Scientist: This site on the molybdopterin synthase sulfur carrier subunit poses a mixed chemical problem: an antibody Fv must accommodate aromatic and aliphatic side chains, scattered charges and a glycine-rich tail that offers mostly backbone.

The target sequence is MQIKVLYFAKSREVAGVNEQTFELGDGAHTEDLLAQIIAAHPALDSVMKTCVFALNQEYVRPQDKEALKDGDEVAIIPPLSGG

The starting heavy chain (HC) and light chain (LC) are VH: EVQLVQSGAEVKKPGASVKVSCKASGYTFTEYHIYWVRQAPGQGLEWIGEIFVAVGAKNFNEKFKSRATLTVDTSTSTAYLELSSLRSEDTAVYYCARSDDDTYWGQGTLVTVSS VL: DIQMTQSPSSLSASVGDRVTITCKASQNVLNLLAWFQQKPGKAPKGLIRSASTLQSGVPSRFSGSGSGTDFTLTISSLQPEDFATYYCQQSYSKSPTFGQGTKVEIK

In silico complex, binder last:
């Protein structure tokens, strides 16, 4: 499956790109995507500890292991309010 | 400097809806969350929900999820909270806030729900 | 939801006193904890973000510490303008929550 990732704020600064497409196996979850993001951008490891995913306009944490499907968009957004 | 300016006080009857605006200036509107908090008279702060402007991703307190709508207009840098099916217990001051780095709050909008 | 419990609910102190307010989370929130000050009739004001980072324009007598579940706001030398209610908030979970508030009164 193909997943489009959008980077914002600190994650965009560290990643150096606005967006990126990842290829994942069928049945992948948000935690699998996080691992691929960190593999592609090791400097994001610390940033991603506090960032949140927006999966199809819903807030999820990568650790929630939400299922992904082909064509999903995941935005890496800054920490929730209170930061 | 970062400013959030909210619409004026509202008086509503039970069963009506209210739409509160929050106009942002002094920063890149699309790069941040806008979140909404209310405070009933003499009470603490209650989080309603938030929107990440750039993608329109929304997150709600379950208490409000069926009645609250969060929208933005990026051309005017304005966020909106609409709360429907109003009850007397919805009487409160409603605040918008921008968070992440430093947190900035709007001045508040008093919504009074009475018959 | 993650419950945030502040202690004490209220306190009275004299100008110049060291004031300590605690905030306890029902589960680990990392360092994703903020402190807000609210004066009567005013909007809240951000004081501390990320548990210990002072927001711009906040006097250095305010400090925050802690991580995980136990957090502290300290006012090293209480001033007359510090009369307010203080709130902590976690933003680790999908549903951010506030503490119930701590009212600080100046004797």
């Amino acid at each position: 499956m193909q997943i489009k990732v959008l980077y914002f704020a600190k994650s965009r600064e560290v990643a150096g790109v606005n967006e990126q497409t990842f290829e994942l196996g069928d049945g992948a979850h948000t935690e699998d995507l996080l691992a691929q993001i960190i593999a592609a951008h090791p400097a994001l490891d610390s940033v991603m500890k506090t960032c949140v995913f927006a999966l199809n306009q819903e807030y999820v944490r990568p650790q929630d292991k939400e299922a992904l499907k082909d064509g999903d968009e995941v935005a890496i957004i800054p920490p929730l309010s209170g930061g | 400097e970062v400013q959030l300016v909210q619409s004026g006080a509202e008086v509503k009857k039970p069963g009506a809806s209210v739409k509160v605006s929050c106009k942002a200036s002094g920063y890149t509107f699309t790069e941040y969350h806008i979140y909404w908090v209310r405070q009933a008279p003499g009470q603490g702060l209650e989080w309603i929900g938030e929107i990440f402007v750039a993608v329109g991703a929304k997150n709600f307190n379950e208490k409000f999820k069926s009645r609250a709508t969060l929208t933005v207009d990026t051309s005017t840098s304005t966020a909106y909270l609409e709360l429907s099916s109003l009850r007397s217990e919805d009487t409160a001051v409603y605040y918008c806030a921008r968070s992440d780095d430093d947190t900035y709050w709007g001045q508040g909008t008093l919504v009074t729900v009475s018959s | 939801d993650i419950q945030m419990t502040q202690s004490p609910s209220s306190l009275s102190a004299s100008v110049g006193d060291r004031v300590t307010i605690t905030c306890k989370a029902s589960q680990n929130v990392l360092n994703l904890l903020a402190w807000f000050q609210q004066k009567p009739g005013k909007a809240p004001k951000g004081l501390i973000r990320s548990a210990s980072t002072l927001q711009s324009g906040v006097p250095s007598r305010f400090s925050g510490s802690g991580s995980g579940t136990d957090f502290t706001l300290t006012i090293s030398s209480l001033q007359p303008e510090d009369f307010a209610t203080y709130y902590c908030q976690q933003s680790y979970s999908k549903s951010p929550t506030f503490g119930q508030g701590t009212k600080v009164e100046i004797k």

Colleague: Numbering runs sequentially along each chain. All the structures and binding effects here come from computation, not measurement. Each design is compared with the parent sequence, meaning the best one so far.

Scientist: HC Tyr35 lies against target Ser81. Can you help me understand how Tyr35Phe affects recognition?

Colleague: Predicted recognition looks essentially the same, so the parent stays. Phenylalanine still meets Ser81, suggesting that the hydroxyl adds little.

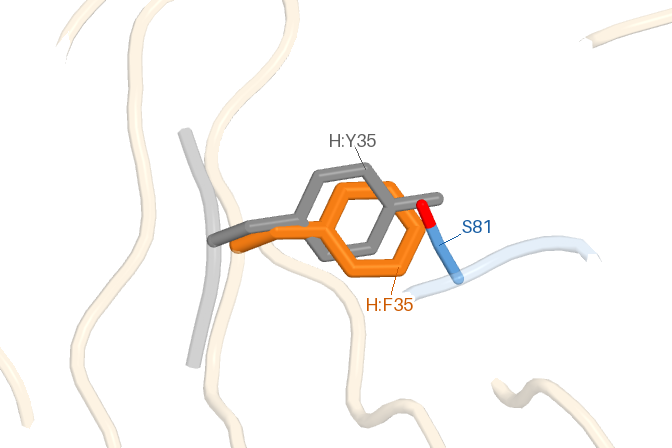
HC Tyr35Phe beside target Ser81, with the old side chain gray, the new one orange and target residues blue. Here and below, any dashes link polar atoms that lie close in one sampled model; the discussion ignores those that don't recur across predictions.

Scientist: LC Lys94 hydrogen-bonds to the backbone of target Tyr59. How would you describe the impact of Lys94Leu on binding?

Colleague: Positive, the predictions say, and this becomes the parent. Leucine rests against target Tyr59, Val60 and Arg61. That nonpolar contact probably outweighs the lost hydrogen bond, and removing a positive charge near Arg61 may help.

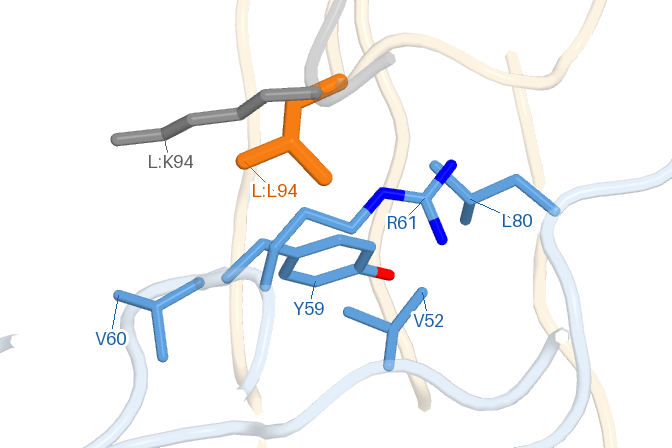
LC Lys94Leu with target Tyr59, Val60 and Arg61.

Scientist: With LC Leu94 covering those residues, is Leu94Ser an upgrade or a downgrade?

Colleague: A predicted downgrade, so leucine stays. Serine only grazes target Arg61 and Leu80, while HC Phe52 and Lys58 lose hydrogen bonds to target Tyr59 and Gln57. Removing lysine's charge seems insufficient without a side chain that fills the space.

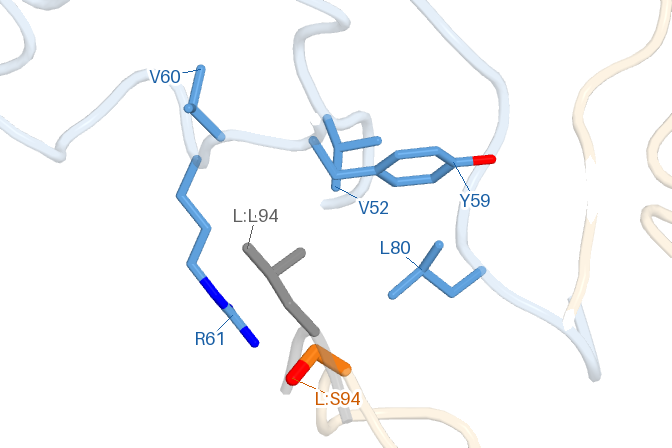
LC Leu94Ser with target Tyr59, Val60, Arg61 and Leu80.

Scientist: HC Asp102 has no steady contact with the target. What happens to affinity with Asp102Glu?

Colleague: Computed affinity holds steady, and aspartate stays. Glutamate keeps the charge and finds no lasting partner either.

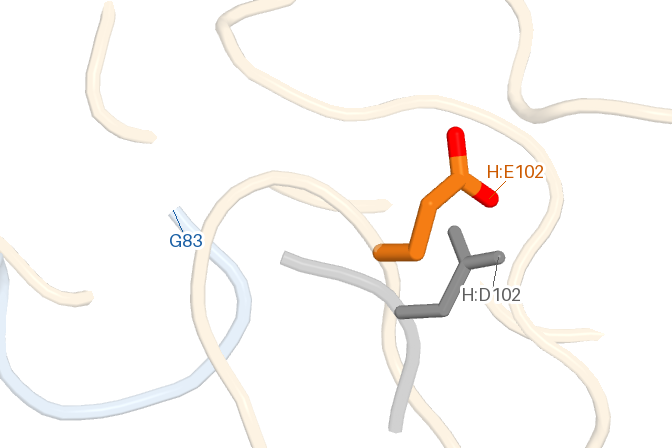
HC Asp102Glu with target Gly83.

Scientist: HC Phe52 touches target Phe8, Ile77 and Pro78 and hydrogen-bonds through its backbone to Tyr59. LC Leu32 meets target Thr50, and LC Leu94 covers Tyr59 to Arg61. Tell me what HC Phe52Val/LC Leu32Phe/LC Leu94Ile does to affinity.

Colleague: It lowers predicted affinity sharply, so none is kept. HC Val52 touches target Phe8, Tyr59 and Ile77 but loses Pro78 and the hydrogen bond. LC Phe32 shifts to target Pro79, and LC Ile94 to target Val52. The HC Glu31 salt bridge to target Arg12 also goes. The fit seems broadly disturbed, and no single substitution can be blamed.

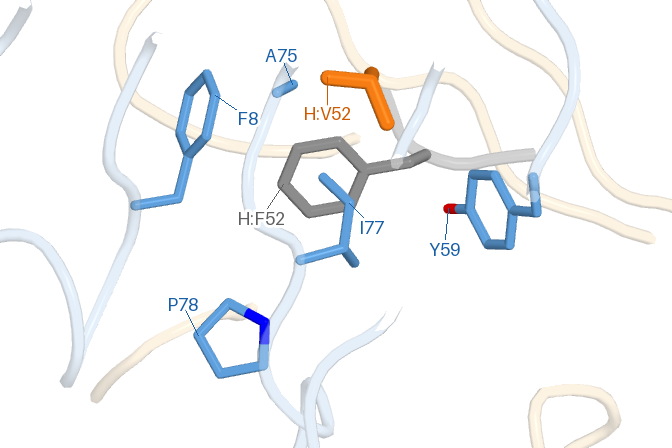
HC Phe52Val with target Phe8, Tyr59, Ile77 and Pro78.

Scientist: HC Gly56 only brushes target Gln57. What is the effect of Gly56Ser on recognition?

Colleague: Modelled recognition improves, giving a new parent. Serine hardly touches Gln57 either, so local contacts don't explain it. Farther off, LC Ser50 and Ser91 gain hydrogen bonds to the backbone of target Gly82 and Ser81. Replacing a flexible glycine may steady the HC loop.

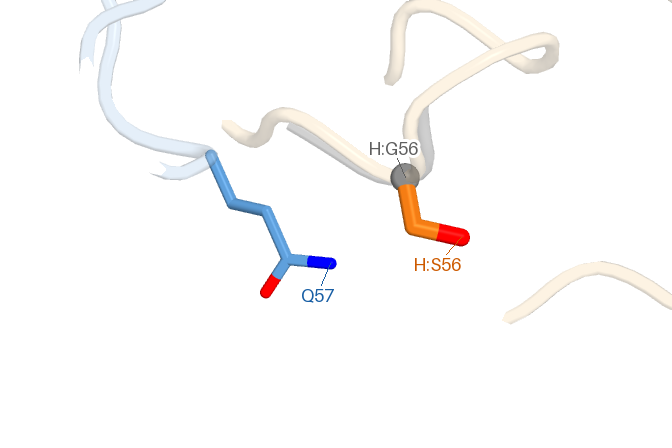
HC Gly56Ser beside target Gln57.

Scientist: HC Ile51 makes glancing contact with target Tyr59. What impact does Ile51Val have on binding?

Colleague: Negligible in the predictions, and isoleucine stays. Valine is just as peripheral, so the missing methyl probably matters little.

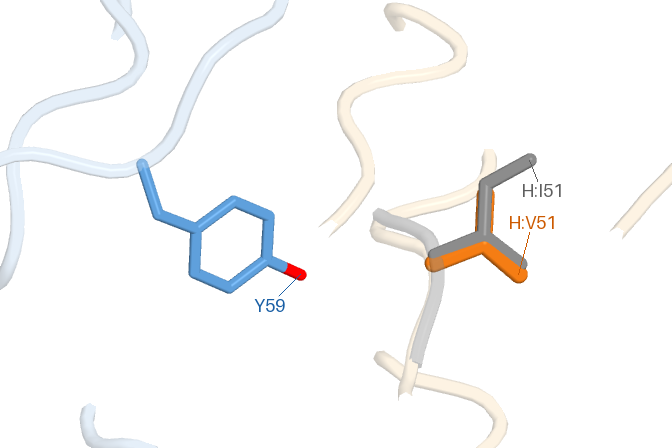
HC Ile51Val beside target Tyr59.

Scientist: LC Tyr92 now just skims target Arg61. Is Tyr92Gly a step up or down from the parent sequence?

Colleague: Essentially a lateral move in the model, so the parent stands. Glycine also skims Arg61, and the large ring appears dispensable.

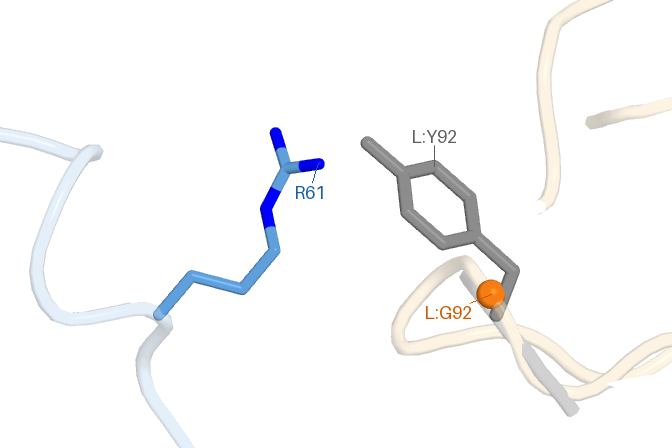
LC Tyr92Gly beside target Arg61.

Scientist: HC Ala57 contacts target Gln57 and Tyr59, LC Ala34 meets target Gly82, and LC Pro96 grazes target Ser81. What happens to affinity with HC Ala57Val/LC Ala34Ile/LC Pro96Asn?

Colleague: Predicted affinity holds steady, and the set is dropped. HC Val57 additionally reaches target Ala54, Glu58 and Ile77, LC Ile34 meets Ser81, and LC Asn96 meets target Leu80. However, HC His33 loses contact with target Tyr59 and Ile77, so gains and losses may cancel.

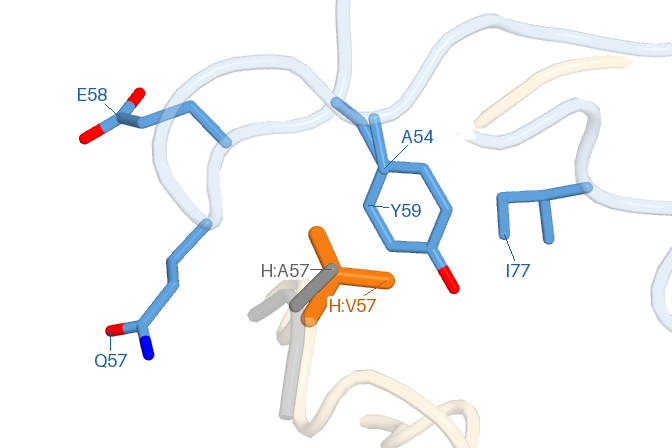
HC Ala57Val with target Ala54, Gln57, Glu58, Tyr59 and Ile77.

Scientist: HC Val55 sits against target Phe8 and Ala75, and its backbone hydrogen-bonds to target Gln57. Tell me what Val55Ser does to affinity.

Colleague: It lowers computed affinity greatly, so valine stays. Serine keeps the hydrogen bond but loses both nonpolar contacts. That points to valine's methyl groups, which cover a greasy patch poorly suited to a hydroxyl.

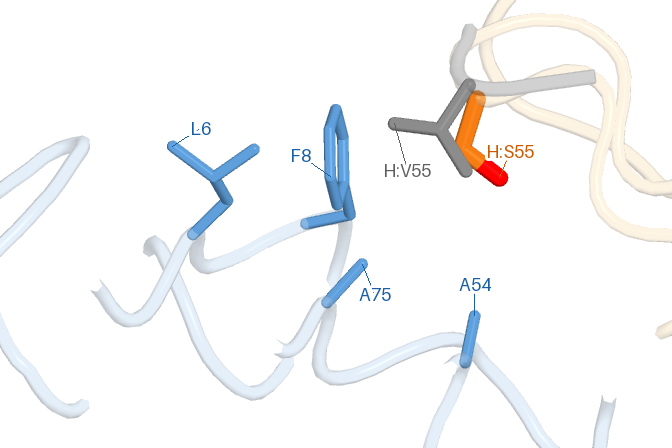
HC Val55Ser with target Leu6, Phe8, Ala54 and Ala75.

Scientist: LC Ala34 meets target Gly82, LC Ser50 hydrogen-bonds to the backbone of Gly82 and Gly83, and LC Ser93 brushes target Leu80. How does LC Ala34Phe/Ser50Thr/Ser93Ile affect recognition?

Colleague: Predicted recognition suffers, and the parent stands. LC Phe34 touches target Ser81 and Gly82, and LC Ile93 reaches target Val52 and Arg61, but LC Thr50 has no steady contact. HC His33 also loses target Tyr59 and Ile77. Added bulk may displace the tail, though the three effects can't be separated.

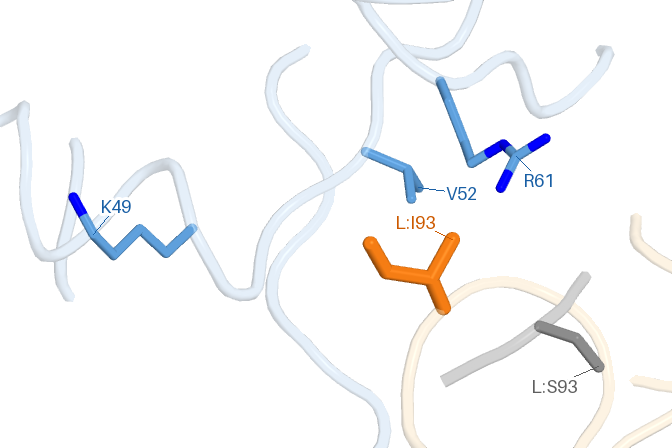
LC Ser93Ile with target Lys49, Val52 and Arg61.

Scientist: HC Glu31 forms a salt bridge with target Arg12, while HC Ile51 and LC Pro96 lightly touch target Tyr59 and Ser81, respectively. How would you describe the impact of HC Glu31Val/HC Ile51Met/LC Pro96Ile?

Colleague: Negligible for predicted binding, so none carries forward. HC Val31 gives up the bridge and grazes target Phe8, HC Met51 remains peripheral, and LC Ile96 gains target Leu80. That nonpolar contact might offset the lost charge pair.

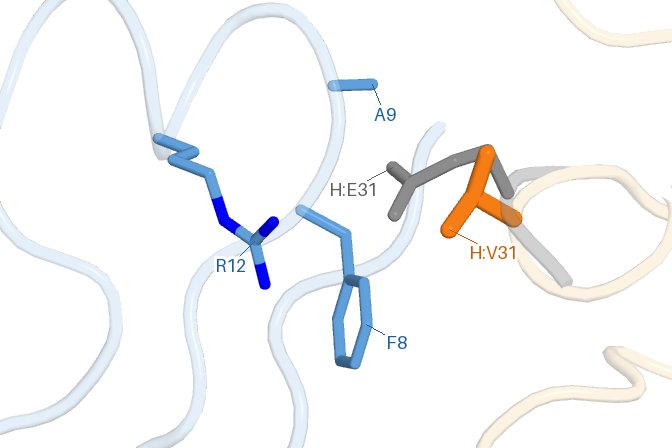
HC Glu31Val with target Phe8, Ala9 and Arg12.

Scientist: HC Phe52 now nestles among target Phe8, Tyr59, Ile77 and Pro78, with its backbone hydrogen bond to Tyr59. Is Phe52Met an upgrade or a downgrade?

Colleague: A computed downgrade, so phenylalanine stays. Methionine keeps the other contacts but loses Tyr59, hydrogen bond included, and HC His33 stops resting on that tyrosine. A rigid ring probably fits this cluster better than a flexible chain, consistent with the earlier design carrying valine here.

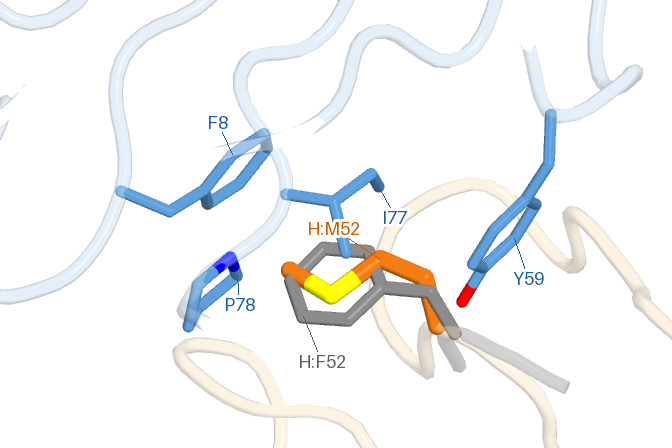
HC Phe52Met with target Phe8, Tyr59, Ile77 and Pro78.

Scientist: HC Glu31 pairs with target Arg12, HC Ala57 touches target Gln57 and Tyr59, and HC Ser99 meets target Ser81. What happens to affinity with HC Glu31Gln/Ala57Asp/Ser99Gly?

Colleague: Predicted affinity falls steeply, and all three are dropped. HC Gln31 trades the bridge for contact with target Phe8 and a hydrogen bond to the backbone of target Ala9. HC Asp57 keeps its neighbours and adds a backbone hydrogen bond to Tyr59, while HC Gly99 loses contact. HC Val55 also loses target Ala75 and its bond to Gln57. Placing an acid near target Glu58 could be costly, but that effect isn't isolated.

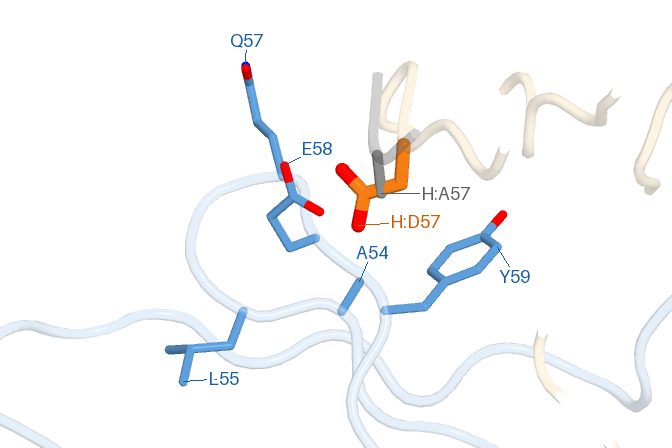
HC Ala57Asp with target Ala54, Gln57, Glu58 and Tyr59.

Scientist: Starting again from the salt bridge between HC Glu31 and target Arg12, tell me what Glu31Leu alone does to affinity.

Colleague: It lowers modelled affinity, so glutamate stays. Leucine cannot pair with arginine and scarcely reaches target Phe8, while HC His33 and Phe52 lose some contacts. The bridge probably helps, though the design containing HC Val31 held level without it.

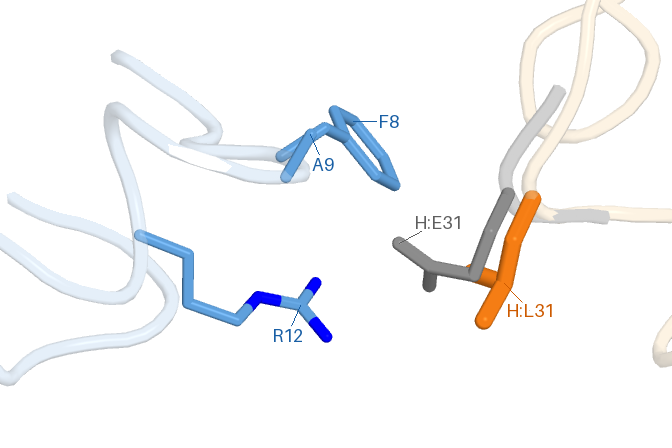
HC Glu31Leu with target Phe8, Ala9 and Arg12.

Scientist: HC Ser56 brushes target Gln57, HC Asp100 lies against target Pro78, and LC Tyr92 skims target Arg61. What is the effect of HC Ser56Asn/HC Asp100Ser/LC Tyr92Gly on recognition?

Colleague: Predicted recognition improves, and this becomes the parent. Each new residue touches what its predecessor did, so contacts don't explain the gain. LC Tyr92Gly alone was neutral, which hints at the HC substitutions or the combination. Removing a charge beside nonpolar Pro78 may ease the cost of shedding water.

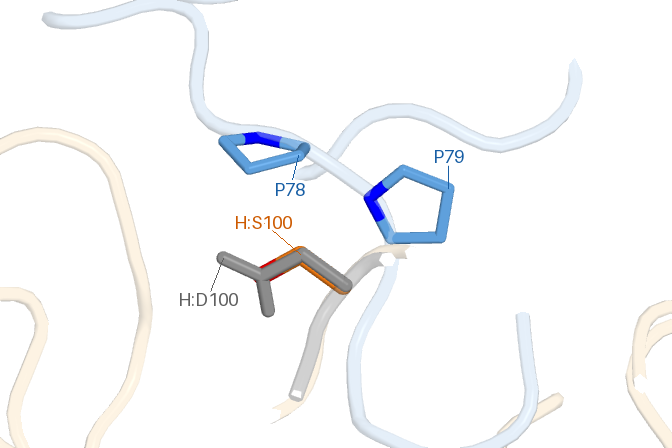
HC Asp100Ser with target Pro78 and Pro79.

Scientist: Which design comes out best overall?

Colleague: That last one, which is predicted to bind far better than the start. It carries HC Gly56Asn/Asp100Ser and LC Tyr92Gly/Lys94Leu.

Its sequences are VH: EVQLVQSGAEVKKPGASVKVSCKASGYTFTEYHIYWVRQAPGQGLEWIGEIFVAVNAKNFNEKFKSRATLTVDTSTSTAYLELSSLRSEDTAVYYCARSSDDTYWGQGTLVTVSS VL: DIQMTQSPSSLSASVGDRVTITCKASQNVLNLLAWFQQKPGKAPKGLIRSASTLQSGVPSRFSGSGSGTDFTLTISSLQPEDFATYYCQQSGSLSPTFGQGTKVEIK

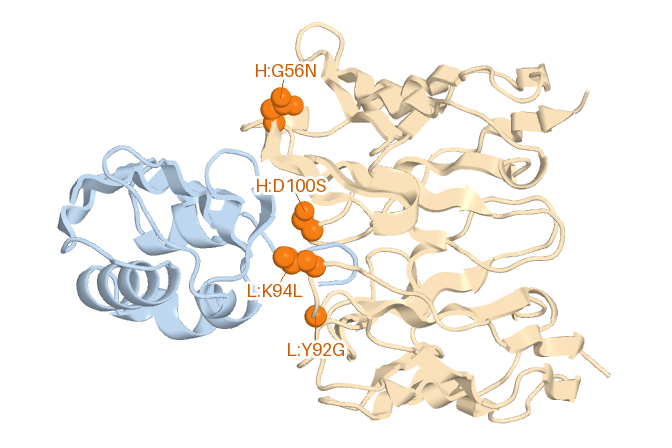
The final complex, with the target pale blue, the binder pale orange and side chains that differ from the start as orange spheres.

Scientist: What does this target want from a binder?

Colleague: The predictions favor close nonpolar cover of target Phe8, Tyr59, Ala75, Ile77 and Pro78, with an aromatic ring at HC position 52 and a small hydrophobe like valine at HC 55. HC His33 adds contact and hydrogen bonds there. They also favor leucine at LC 94, against target Tyr59 to Arg61, and glutamate at HC 31, facing target Arg12. LC Gln89 and Ser91 hold target Ser81 through hydrogen bonds, though neither was varied.

Serine beats glycine at HC 56, and the best design combines asparagine there with serine at HC 100. HC 35, 51 and 102 tolerate conservative changes, and LC 92 needs no ring. The predictions argue against serine at HC 55 or LC 94, methionine at HC 52 and leucine at HC 31. More tentatively, they discourage an acid at HC 57 and bulk that costs hydrogen bonds to the target's tail.